The target is the crossover junction endodeoxyribonuclease RusA.

Target sequence: MVKIILDAEIPLSPPSVNTYWRANGNRRFITPKGVKFKKDMGYWVKPVMSDKRLKCELTLHFATKRKADIDNFTKAIFDSLVQNGLCVDDEQFDELHIKRGEVIKGGLIKIRVIEI

Starting nanobody, numbered sequentially rather than by an antibody scheme: QVQLVESGGGLVQAGGSLRLSCAASGFTLSRYNVGWYRQAPGKQRELVAAINTGDRTNYADFVEGRFTISRGNAKNTVYLQMNSLSVEDTAVYYCATWGLDRYGEFIDYWGQGTQVTVSS

The predicted pose of the binder on its target:
Amino acid sequence: MVKIILDAEIPLSPPSVNTYWRANGNRRFITPKGVKFKKDMGYWVKPVMSDKRLKCELTLHFATKRKADIDNFTKAIFDSLVQNGLCVDDEQFDELHIKRGEVIKGGLIKIRVIEI
Amino acid sequence: QVQLVESGGGLVQAGGSLRLSCAASGFTLSRYNVGWYRQAPGKQRELVAAINTGDRTNYADFVEGRFTISRGNAKNTVYLQMNSLSVEDTAVYYCATWGLDRYGEFIDYWGQGTQVTVSS
């Protein structure tokens, strides 16, 4: 029997990997947009604290028709799930099913996380 | 040095209440998820309650509405209010914090624990 620990349509636009990190000398820091995104996700993410193996089903609804590579947004999303206590470590994700949805003003993340 | 210190444990009669505190020093607790765990003799450590950085909460099923986790951010502290205690709640209670630091690296910190003993 599968256990669903997150099933939500989240009206947020995740930052891409290119806007999530910022170089400062020899280190990378998460940008202010990355920090805000992770904090904002906390209002939709319950602190389940799962230590099980996980499957993530993800549909990204971008805010505009501009070209975007759908795989560039997974780091920010997974970090936000760990940051807000859905799970302990993003290494727990064994499966990721990701697809592009239609454009939605403001963006939308349709996400389902399942313990396997 | 980073430190978490639990307090508020003790001996209480069944049906009674206790309020546990978890005070942090060396870091800002409100930036991290906080959980209360417990471990009774001969049993595995188990999650009791958690609160995330967005103040969403989660409780283990056995809590049955009796406990409330909350933050006192002005005091850099997280609380566990425990009501309607029963003998089965006897355990060492730990607070723990986890999350990603400013560099994106995983961290966790654990307290030393506080004993809660519920007598019949």
């Amino acid at each position: 029997m599968v256990k669903i620990i997150l099933d939500a349509e989240i009206p947020l636009s995740p930052p891409s990997v290119n806007t999530y990190w910022r170089a400062n000398g020899n280190r990378r820091f998460i940008t202010p947009k990355g920090v805000k995104f992770k904090k904002d996700m906390g209002y939709w993410v319950k602190p389940v604290m799962s230590d099980k193996r996980l499957k993530c089903e993800l549909t990204l609804h971008f805010a505009t028709k501009r070209k975007a590579d759908i795989d560039n947004f997974t780091k920010a999303i997974f970090d936000s799930l760990v940051q807000n206590g859905l799970c302990v470590d993003d290494e727990q994700f064994d499966e990721l099913h990701i697809k592009r949805g239609e454009v939605i003003k403001g963006g939308l993340i349709k996400i389902r996380v399942i313990e396997i | 040095q980073v430190q978490l210190v639990e307090s508020g444990g003790g001996l209480v009669q069944a049906g009674g209440s206790l309020r546990l505190s978890c005070a942090a020093s060396g870091f800002t607790l409100s930036r991290y998820n906080v959980g209360w765990y417990r471990q009774a003799p001969g049993k595995q450590r188990e999650l009791v309650a958690a609160i995330n950085t967005g103040d969403r909460t989660n409780y283990a099923d056995f809590v049955e509405g009796r406990f409330t986790i909350s933050r006192g951010n002005a005091k850099n502290t997280v609380y566990l209010q425990m009501n309607s205690l029963s003998v089965e709640d006897t355990a060492v209670y730990y607070c723990a914090t986890w999350g990603l630091d400013r560099y994106g690296e995983f961290i966790d910190y654990w307290g030393q624990g506080t004993q809660v003993t519920v007598s019949s």

All structures and binding effects described here come from computation, not from experiment.

Trial 1 makes the substitution N52L in CDR2 of the starting nanobody, the first parent. The binder's Asn52 hydrogen-bonds to the target backbone at Gly42, Val45 and Asn84, and rests against Pro47 and Asn84. The predicted effect is negative, and the variant cannot be placed reliably on the target. Leucine is close to asparagine in size, but its side chain forms no hydrogen bonds, so it probably leaves those backbone groups without a partner.

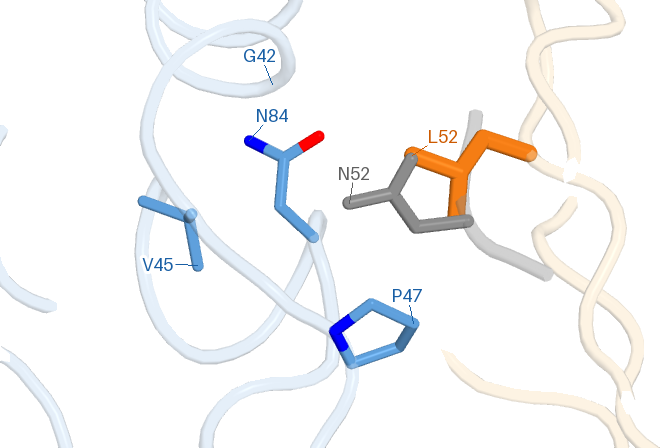
N52L beside target Gly42, Val45, Pro47 and Asn84, with the old side chain gray, the new one orange and the target's residues blue. Dashes in these pictures mark polar contacts in a single prediction; the text follows the consensus of the predictions, so the two can differ.

Trial 2 combines N52G with G104R. Asn52 makes the bonds just described, while Gly104 in CDR3 only grazes the target's Trp21 and Ile30. The pair comes out behind in the prediction, with no dependable binding geometry. Glycine removes the amide at one site and arginine adds bulk and charge at the other, and either could be responsible.

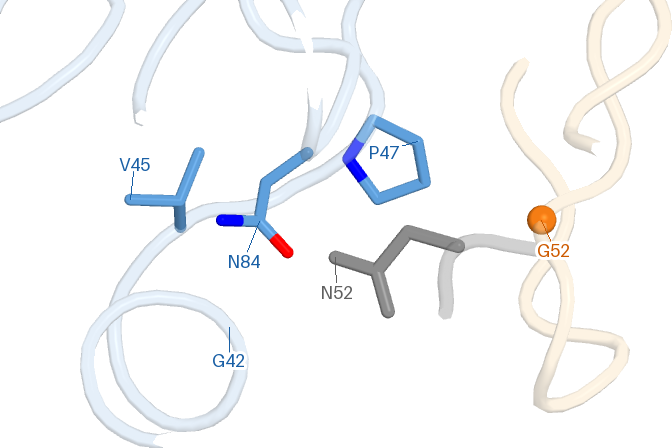
N52G with target Gly42, Val45, Pro47 and Asn84.

In trial 3, N52Q is joined by R56S. Besides Asn52, this replaces the binder's Arg56, which lies against target Tyr43 and hydrogen-bonds to its backbone. Together they are predicted to destabilize the complex, and the new contacts are uncertain. Glutamine keeps the amide but carries it one carbon farther out, perhaps too far, while serine may be too short to reach Tyr43.

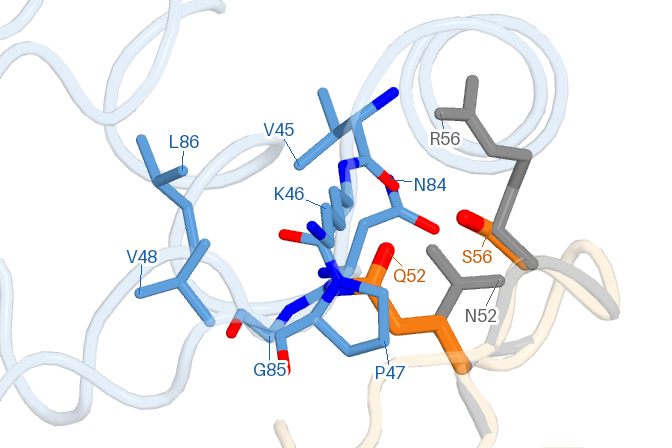
N52Q and R56S laid onto the parent's pose, near target Val45, Lys46, Pro47 and Asn84.

Trial 4 tests N52F, putting an aromatic ring where Asn52 meets the target backbone and Pro47. The variant falls behind the parent in the prediction, and its position on the target is unresolved. Aromatic rings often stack well on proline, but here that seems a poor exchange for the amide's hydrogen bonds.

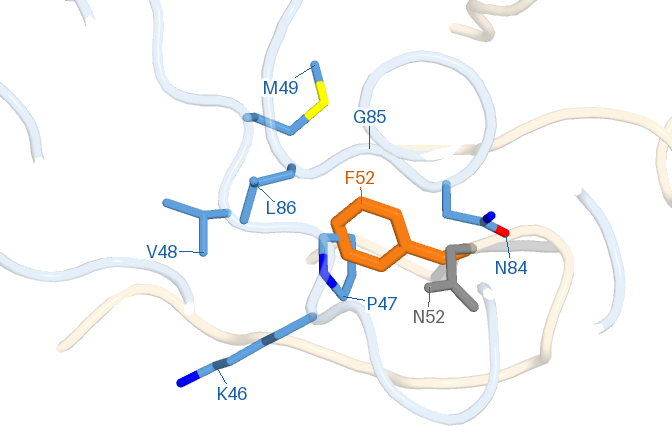
N52F laid onto the parent's pose, near target Pro47, Val48, Met49 and Asn84.

Trial 5 changes two neighbors, with N52S and T53S. Both old residues hydrogen-bond to the target's Asn84, Asn52 through that residue's backbone. The predicted effect is about neutral, and the parent is kept. No trustworthy pose is available to explain this, although a small hydroxyl side chain could plausibly take over some of the polar role at each position.

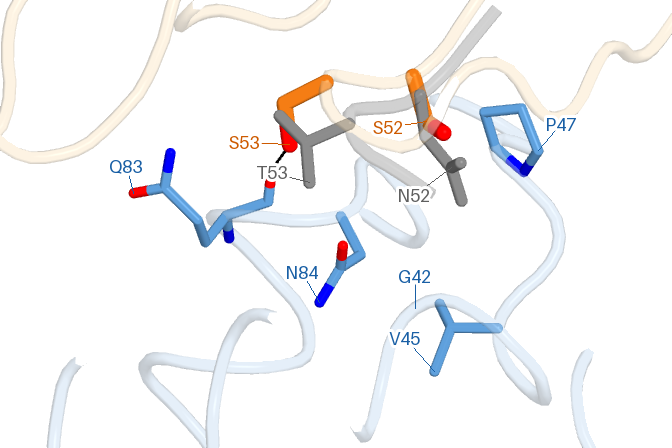
N52S and T53S with target Gly42, Val45, Pro47, Gln83 and Asn84.

Trial 6 pairs G54S in CDR2 with F106L in CDR3. Gly54 makes only glancing contact with the target's Gly42, Tyr43 and Asn84, as does Phe106 with Val82 and Val88. This variant comes out far ahead in the prediction and becomes the parent. Ser54 hydrogen-bonds to the backbone of target Lys39 and sits against Gly42. Leu106 meets target Asp89, and the binder's Trp98 now reaches Val88. The serine may help anchor CDR2 to the target helix while the smaller leucine lets CDR3 settle, but their shares of the gain cannot be separated.

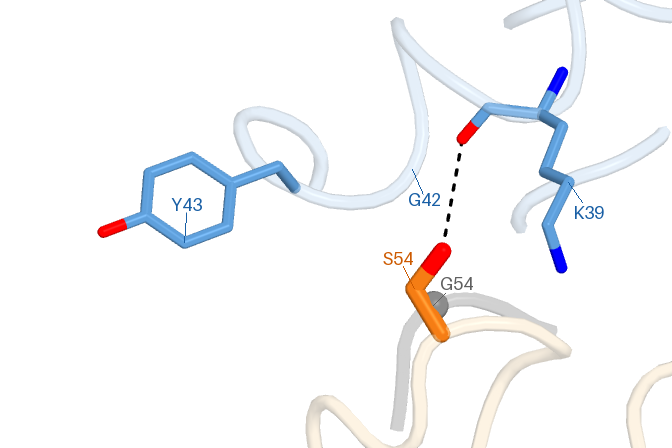
G54S with target Lys39, Gly42 and Tyr43.

Trial 7 applies N52D to this parent, in which Asn52 still bonds to the backbone of target Gly42, Val45 and Asn84. The predicted effect is strongly negative, and no reliable complex emerges. Aspartate has nearly the shape of asparagine, but its charged side chain cannot donate a hydrogen bond. The likely lesson is that the site presents backbone carbonyls, which welcome a donor and repel a carboxylate.

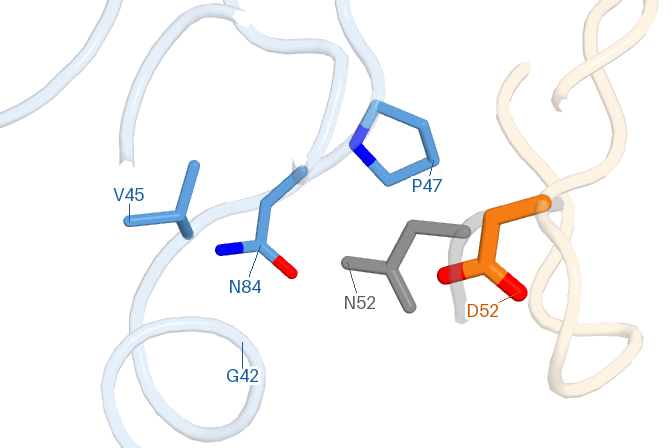
N52D among target Gly42, Val45, Pro47 and Asn84.

Trial 8 makes N58I and L100V. Asn58 in CDR2 lies along target Lys46 and Pro47 and bonds to the proline's backbone. Leu100 in CDR3 contacts target Asp79 and Val82, and its backbone bonds to Gln83. The two substitutions are predicted to destabilize the complex greatly, leaving its geometry in doubt. Isoleucine cannot make a side-chain hydrogen bond and valine has less reach than leucine, so both sites may suffer.

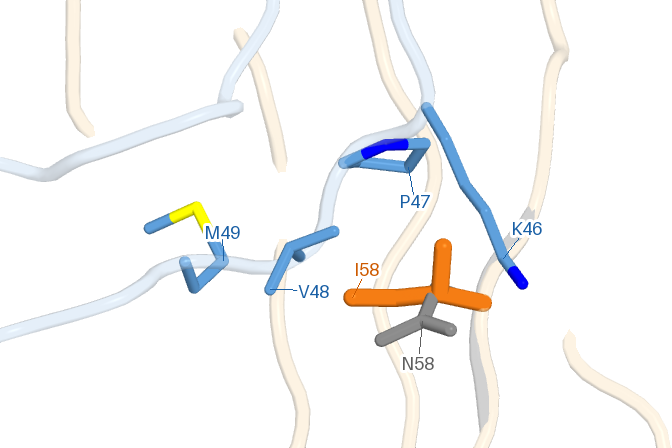
N58I laid onto the parent's pose, beside target Lys46, Pro47, Val48 and Met49.

Trial 9 brings together N52H and S54P, replacing the amide of Asn52 and the serine that bonds to the backbone of target Lys39. The prediction puts the variant far behind, without a settled pose. Histidine may be too bulky for the asparagine's place, and proline both removes a hydroxyl and restricts the shape of the loop.

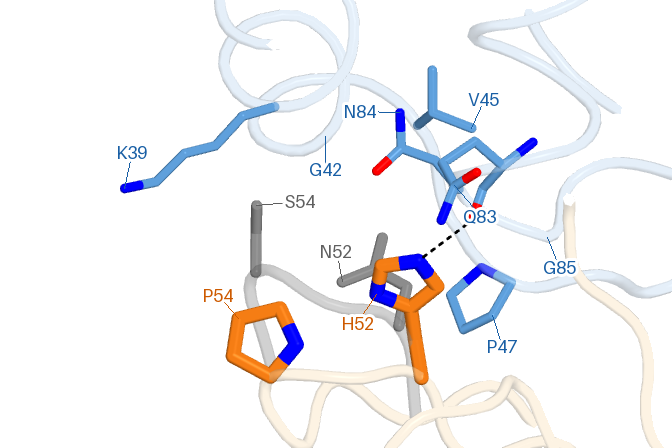
N52H and S54P with target Lys39, Gly42, Val45, Pro47 and Asn84.

In trial 10, N52R and N58R replace the two binder asparagines that touch target Pro47 and bond to the target backbone. Their predicted effect is large and negative, and the contacts cannot be assigned with confidence. Arginine can donate hydrogen bonds, but two long cationic side chains probably fit poorly at such close range, especially near the target's Lys46.

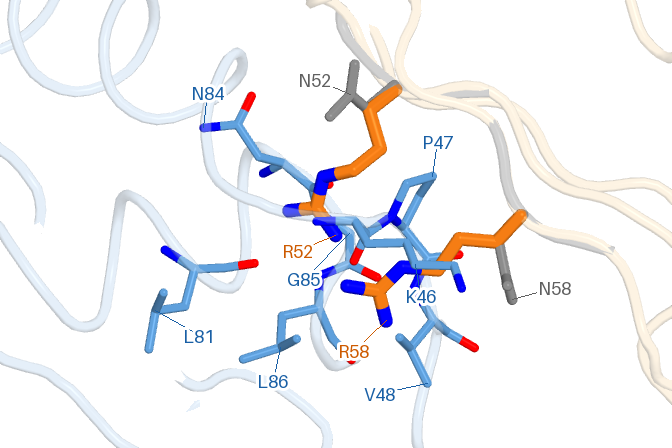
N52R and N58R laid onto the parent's pose, near target Lys46, Pro47, Val48 and Asn84.

Trial 11 tests N52F in the current parent, where Asn52 has the same backbone partners as at the start. It is predicted to destabilize the complex severely. Phe52 touches target Pro47, but the asparagine's hydrogen bonds are gone and the nanobody shifts. Its framework Tyr37 now bonds to the Pro47 backbone and contacts Met49, and its Leu47 also meets Pro47. Meanwhile, in CDR1, Arg31 loses its bond to target Gln83, and Asn33 loses its bond to Val82 and its contact with Asn84. This suggests that Asn52 helps position the whole binder.

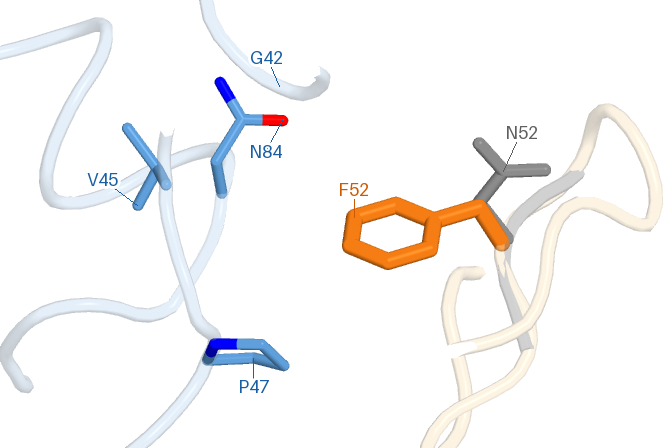
N52F with the parent laid onto the new pose, showing target Gly42, Val45, Pro47 and Asn84.

Trial 12 couples N52H with R102V. Along with the amide at position 52, it replaces the CDR3 residue Arg102, whose backbone bonds to that of target Ile30. The variant comes out far behind in the prediction and has no clear placement. A backbone bond does not in itself require arginine, so suspicion falls on His52, though valine could also alter the conformation of CDR3.

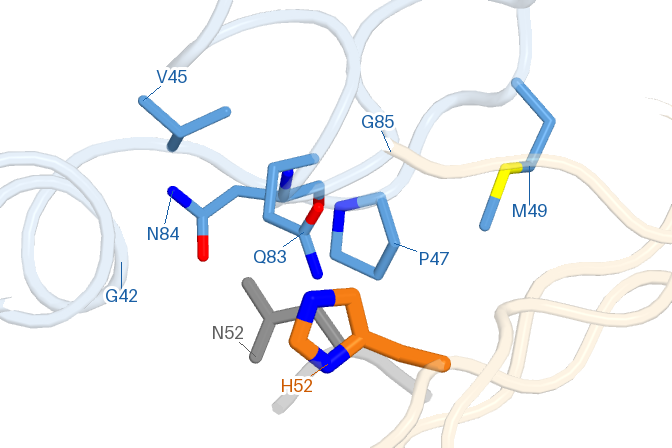
N52H with target Gly42, Val45, Pro47, Met49 and Asn84.

Trial 13 is A50V, enlarging a CDR2 alanine that rests on target Pro47. The predicted effect is negative. Val50 keeps that contact and adds one with target Met49, so the contacts alone do not explain the result. One possibility is that the branched side chain crowds a spot where a methyl group is enough.

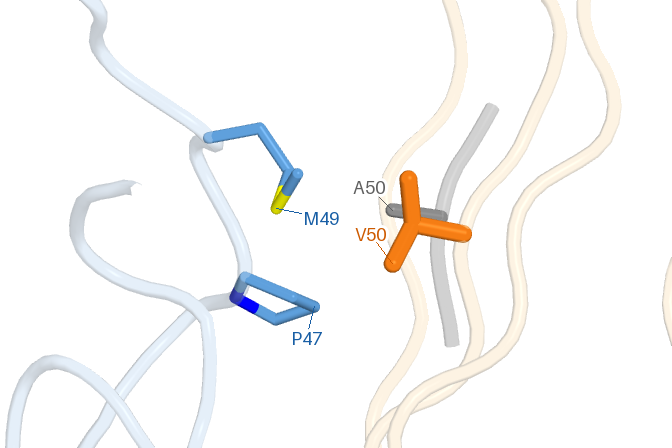
A50V with target Pro47 and Met49.

Trial 14 makes R56D and W98F. The binder's Arg56 bonds to the backbone of target Tyr43, and Trp98 in CDR3 lies against target Met49 and Val88. The pair is predicted to destabilize the complex sharply, and no pose can be trusted. Aspartate reverses the charge and removes a long hydrogen-bond donor, while phenylalanine offers a smaller ring. Either change might account for the loss.

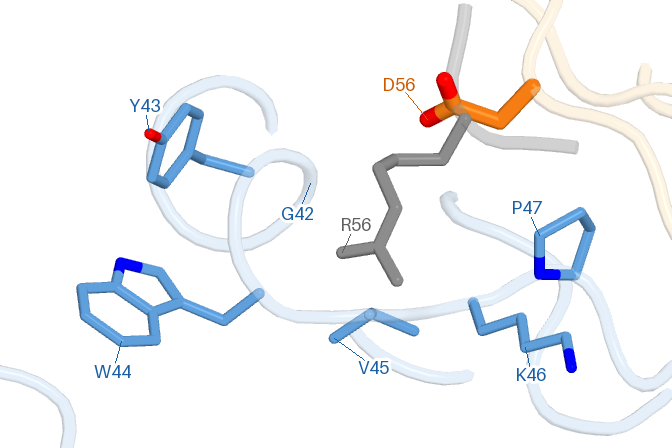
R56D beside the target stretch from Gly42 to Pro47.

In trial 15, N58D alters the asparagine that contacts target Lys46 and bonds to the backbone of Pro47. The variant comes out behind in the prediction. Asp58 touches target Pro47 and Val48, but loses the hydrogen bond and forms no salt bridge with Lys46. The binder's Arg56 also ends up near that lysine, bringing two positive charges together. A donor for the backbone appears more useful here than a charge complementary to the lysine.

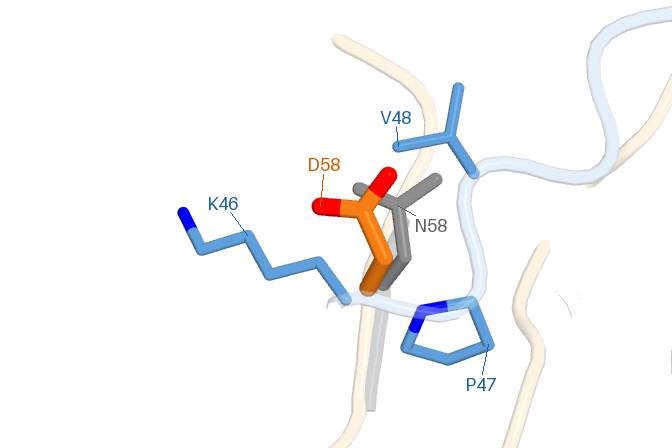
N58D with target Lys46, Pro47 and Val48.

Trial 16 tests W98K, at the tryptophan that contacts target Met49 and Val88. The substitution is predicted to stabilize the complex greatly, and the variant becomes the parent. Lys98 keeps both contacts, the binder's Asn33 gains one with Met49, and Asn52 loses its bond to target Gly42. These modest changes do not readily explain so large an effect. Lysine's flexible hydrocarbon stem may supply the nonpolar contact with less crowding than a rigid ring, leaving its charged tip free to meet water.

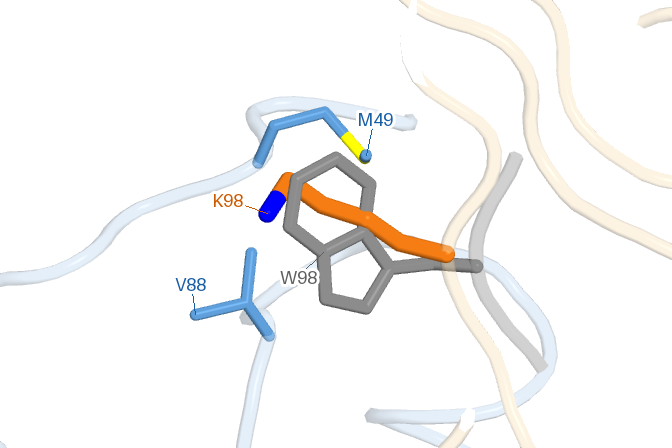
W98K with target Met49 and Val88.

Trial 17 combines R31T in CDR1 with T53I in CDR2. Arg31 bonds through its backbone to target Gln83, and Thr53 hydrogen-bonds to target Asn84. The predicted effect is positive, and both substitutions pass into the new parent. Thr31 keeps the backbone bond. Ile53 nestles among target Lys38, Lys39, Gln83 and Asn84, and its backbone bonds to Lys39. Nearby, the binder's Asn52 regains its bond to Gly42 but loses the one to Asn84, and Ser54 meets Tyr43. The binder's Asn33 gives up bonds to Val82 and Gln83 and touches Gly85. Broader packing around position 53 may outweigh the lost bonds, though this trial does not separate the two substitutions.

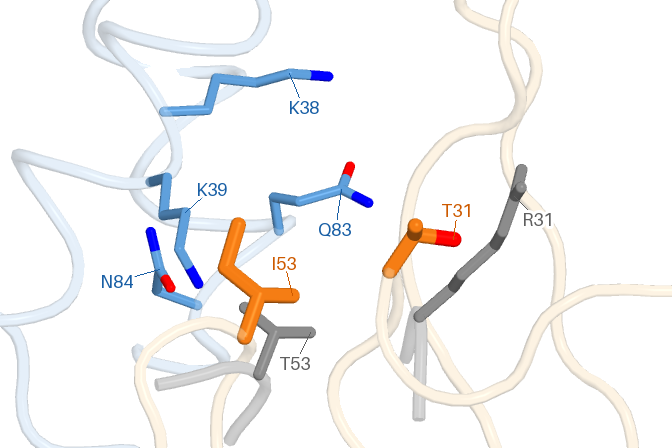
T53I and R31T with target Lys38, Lys39, Gln83 and Asn84.

Trial 18 makes I51N and G104D, at two lightly engaged binder positions: Ile51 just brushes target Pro47, and Gly104 skims Trp21 and Ile30. The prediction places this variant behind the parent. Asn51 remains marginal to the interface. Asp104 contacts Trp21 and Ile30 and forms a salt bridge with target Lys75, but also approaches target Asp79. That repulsion may cancel the benefit, or the loss of the hydrophobic Ile51 may loosen the nanobody's own structure beneath CDR2.

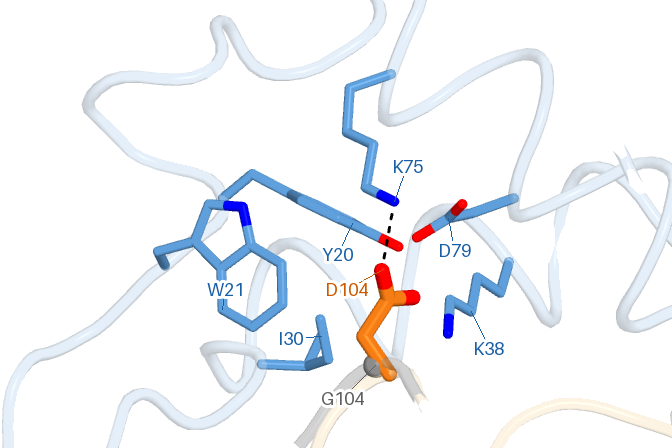
G104D with target Trp21, Ile30, Lys75 and Asp79.

Trial 19 tests I53T while keeping Thr31, replacing the isoleucine that sits among target Lys38, Lys39, Gln83 and Asn84. It is predicted to destabilize the complex, so the parent stands. Thr53 recovers its hydrogen bond to Asn84 but lacks the wider packing. The binder's Asn33 and Asn52 return to their earlier bonding patterns, and Ser54 loses its bond to target Lys39. This comparison isolates position 53 and favors isoleucine, probably because the carbon stems of the target's polar side chains form a usable hydrophobic surface.

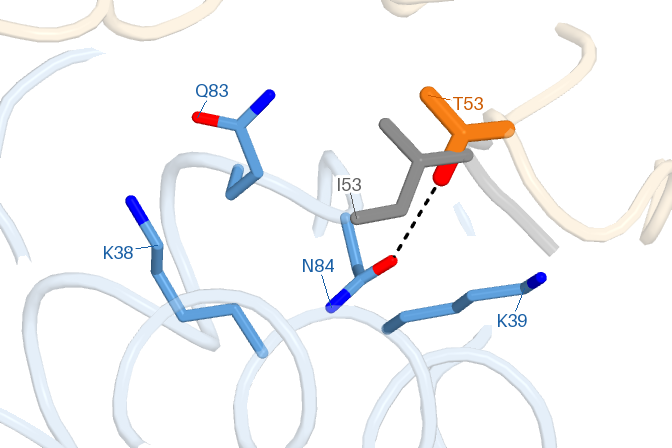
I53T with target Lys38, Lys39, Gln83 and Asn84.

The best design overall is the variant from trial 17. It carries R31T, T53I, G54S, W98K and F106L, and comes out far ahead of the starting nanobody in the prediction, with a confidently modelled interface.

Final sequence: QVQLVESGGGLVQAGGSLRLSCAASGFTLSTYNVGWYRQAPGKQRELVAAINISDRTNYADFVEGRFTISRGNAKNTVYLQMNSLSVEDTAVYYCATKGLDRYGELIDYWGQGTQVTVSS

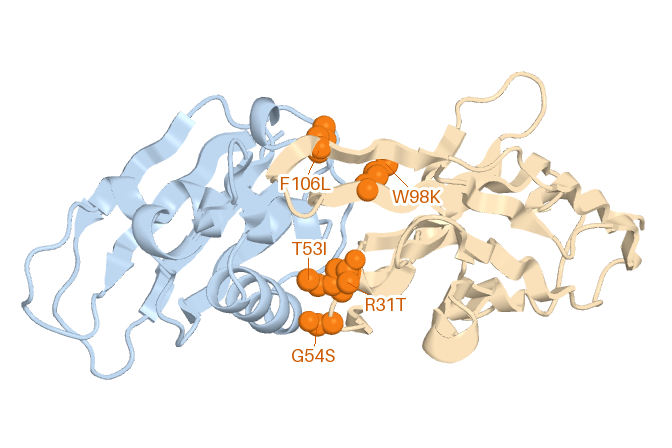
The whole final complex, with the target pale blue, the binder pale orange and the side chains that differ from the start as orange spheres.

Against RusA, the predictions favor a CDR2 that supplies hydrogen bonds to the target backbone between Lys39 and Pro47. Binder position 52 calls for a compact, neutral, polar side chain, with asparagine the best supported. Leucine, phenylalanine and aspartate each fall behind there, and only serine, tested together with T53S, holds level. Position 58 likewise favors asparagine over aspartate. Ser54 and Arg56 add further bonds to the target backbone, although neither is varied alone. Among these polar residues, the predictions prefer a small alanine at position 50 against target Pro47, and a hydrophobic isoleucine at position 53 against Lys38, Lys39, Gln83 and Asn84.

In CDR3, they favor a flexible lysine over tryptophan at position 98, beside target Met49 and Val88. The modelled interface also uses the binder's Leu100 at target Asp79, Tyr103 at Arg27 and Phe29, and Leu106 at Asp89. The backbones of binder residues 31 and 100 bond to target Gln83, and that of residue 102 to Ile30. The changes to avoid are extra bulk at positions 50 and 52, and acidic or nonpolar replacements for the side chains that bond to the target backbone. An added contact or salt bridge is not enough by itself to improve predicted binding.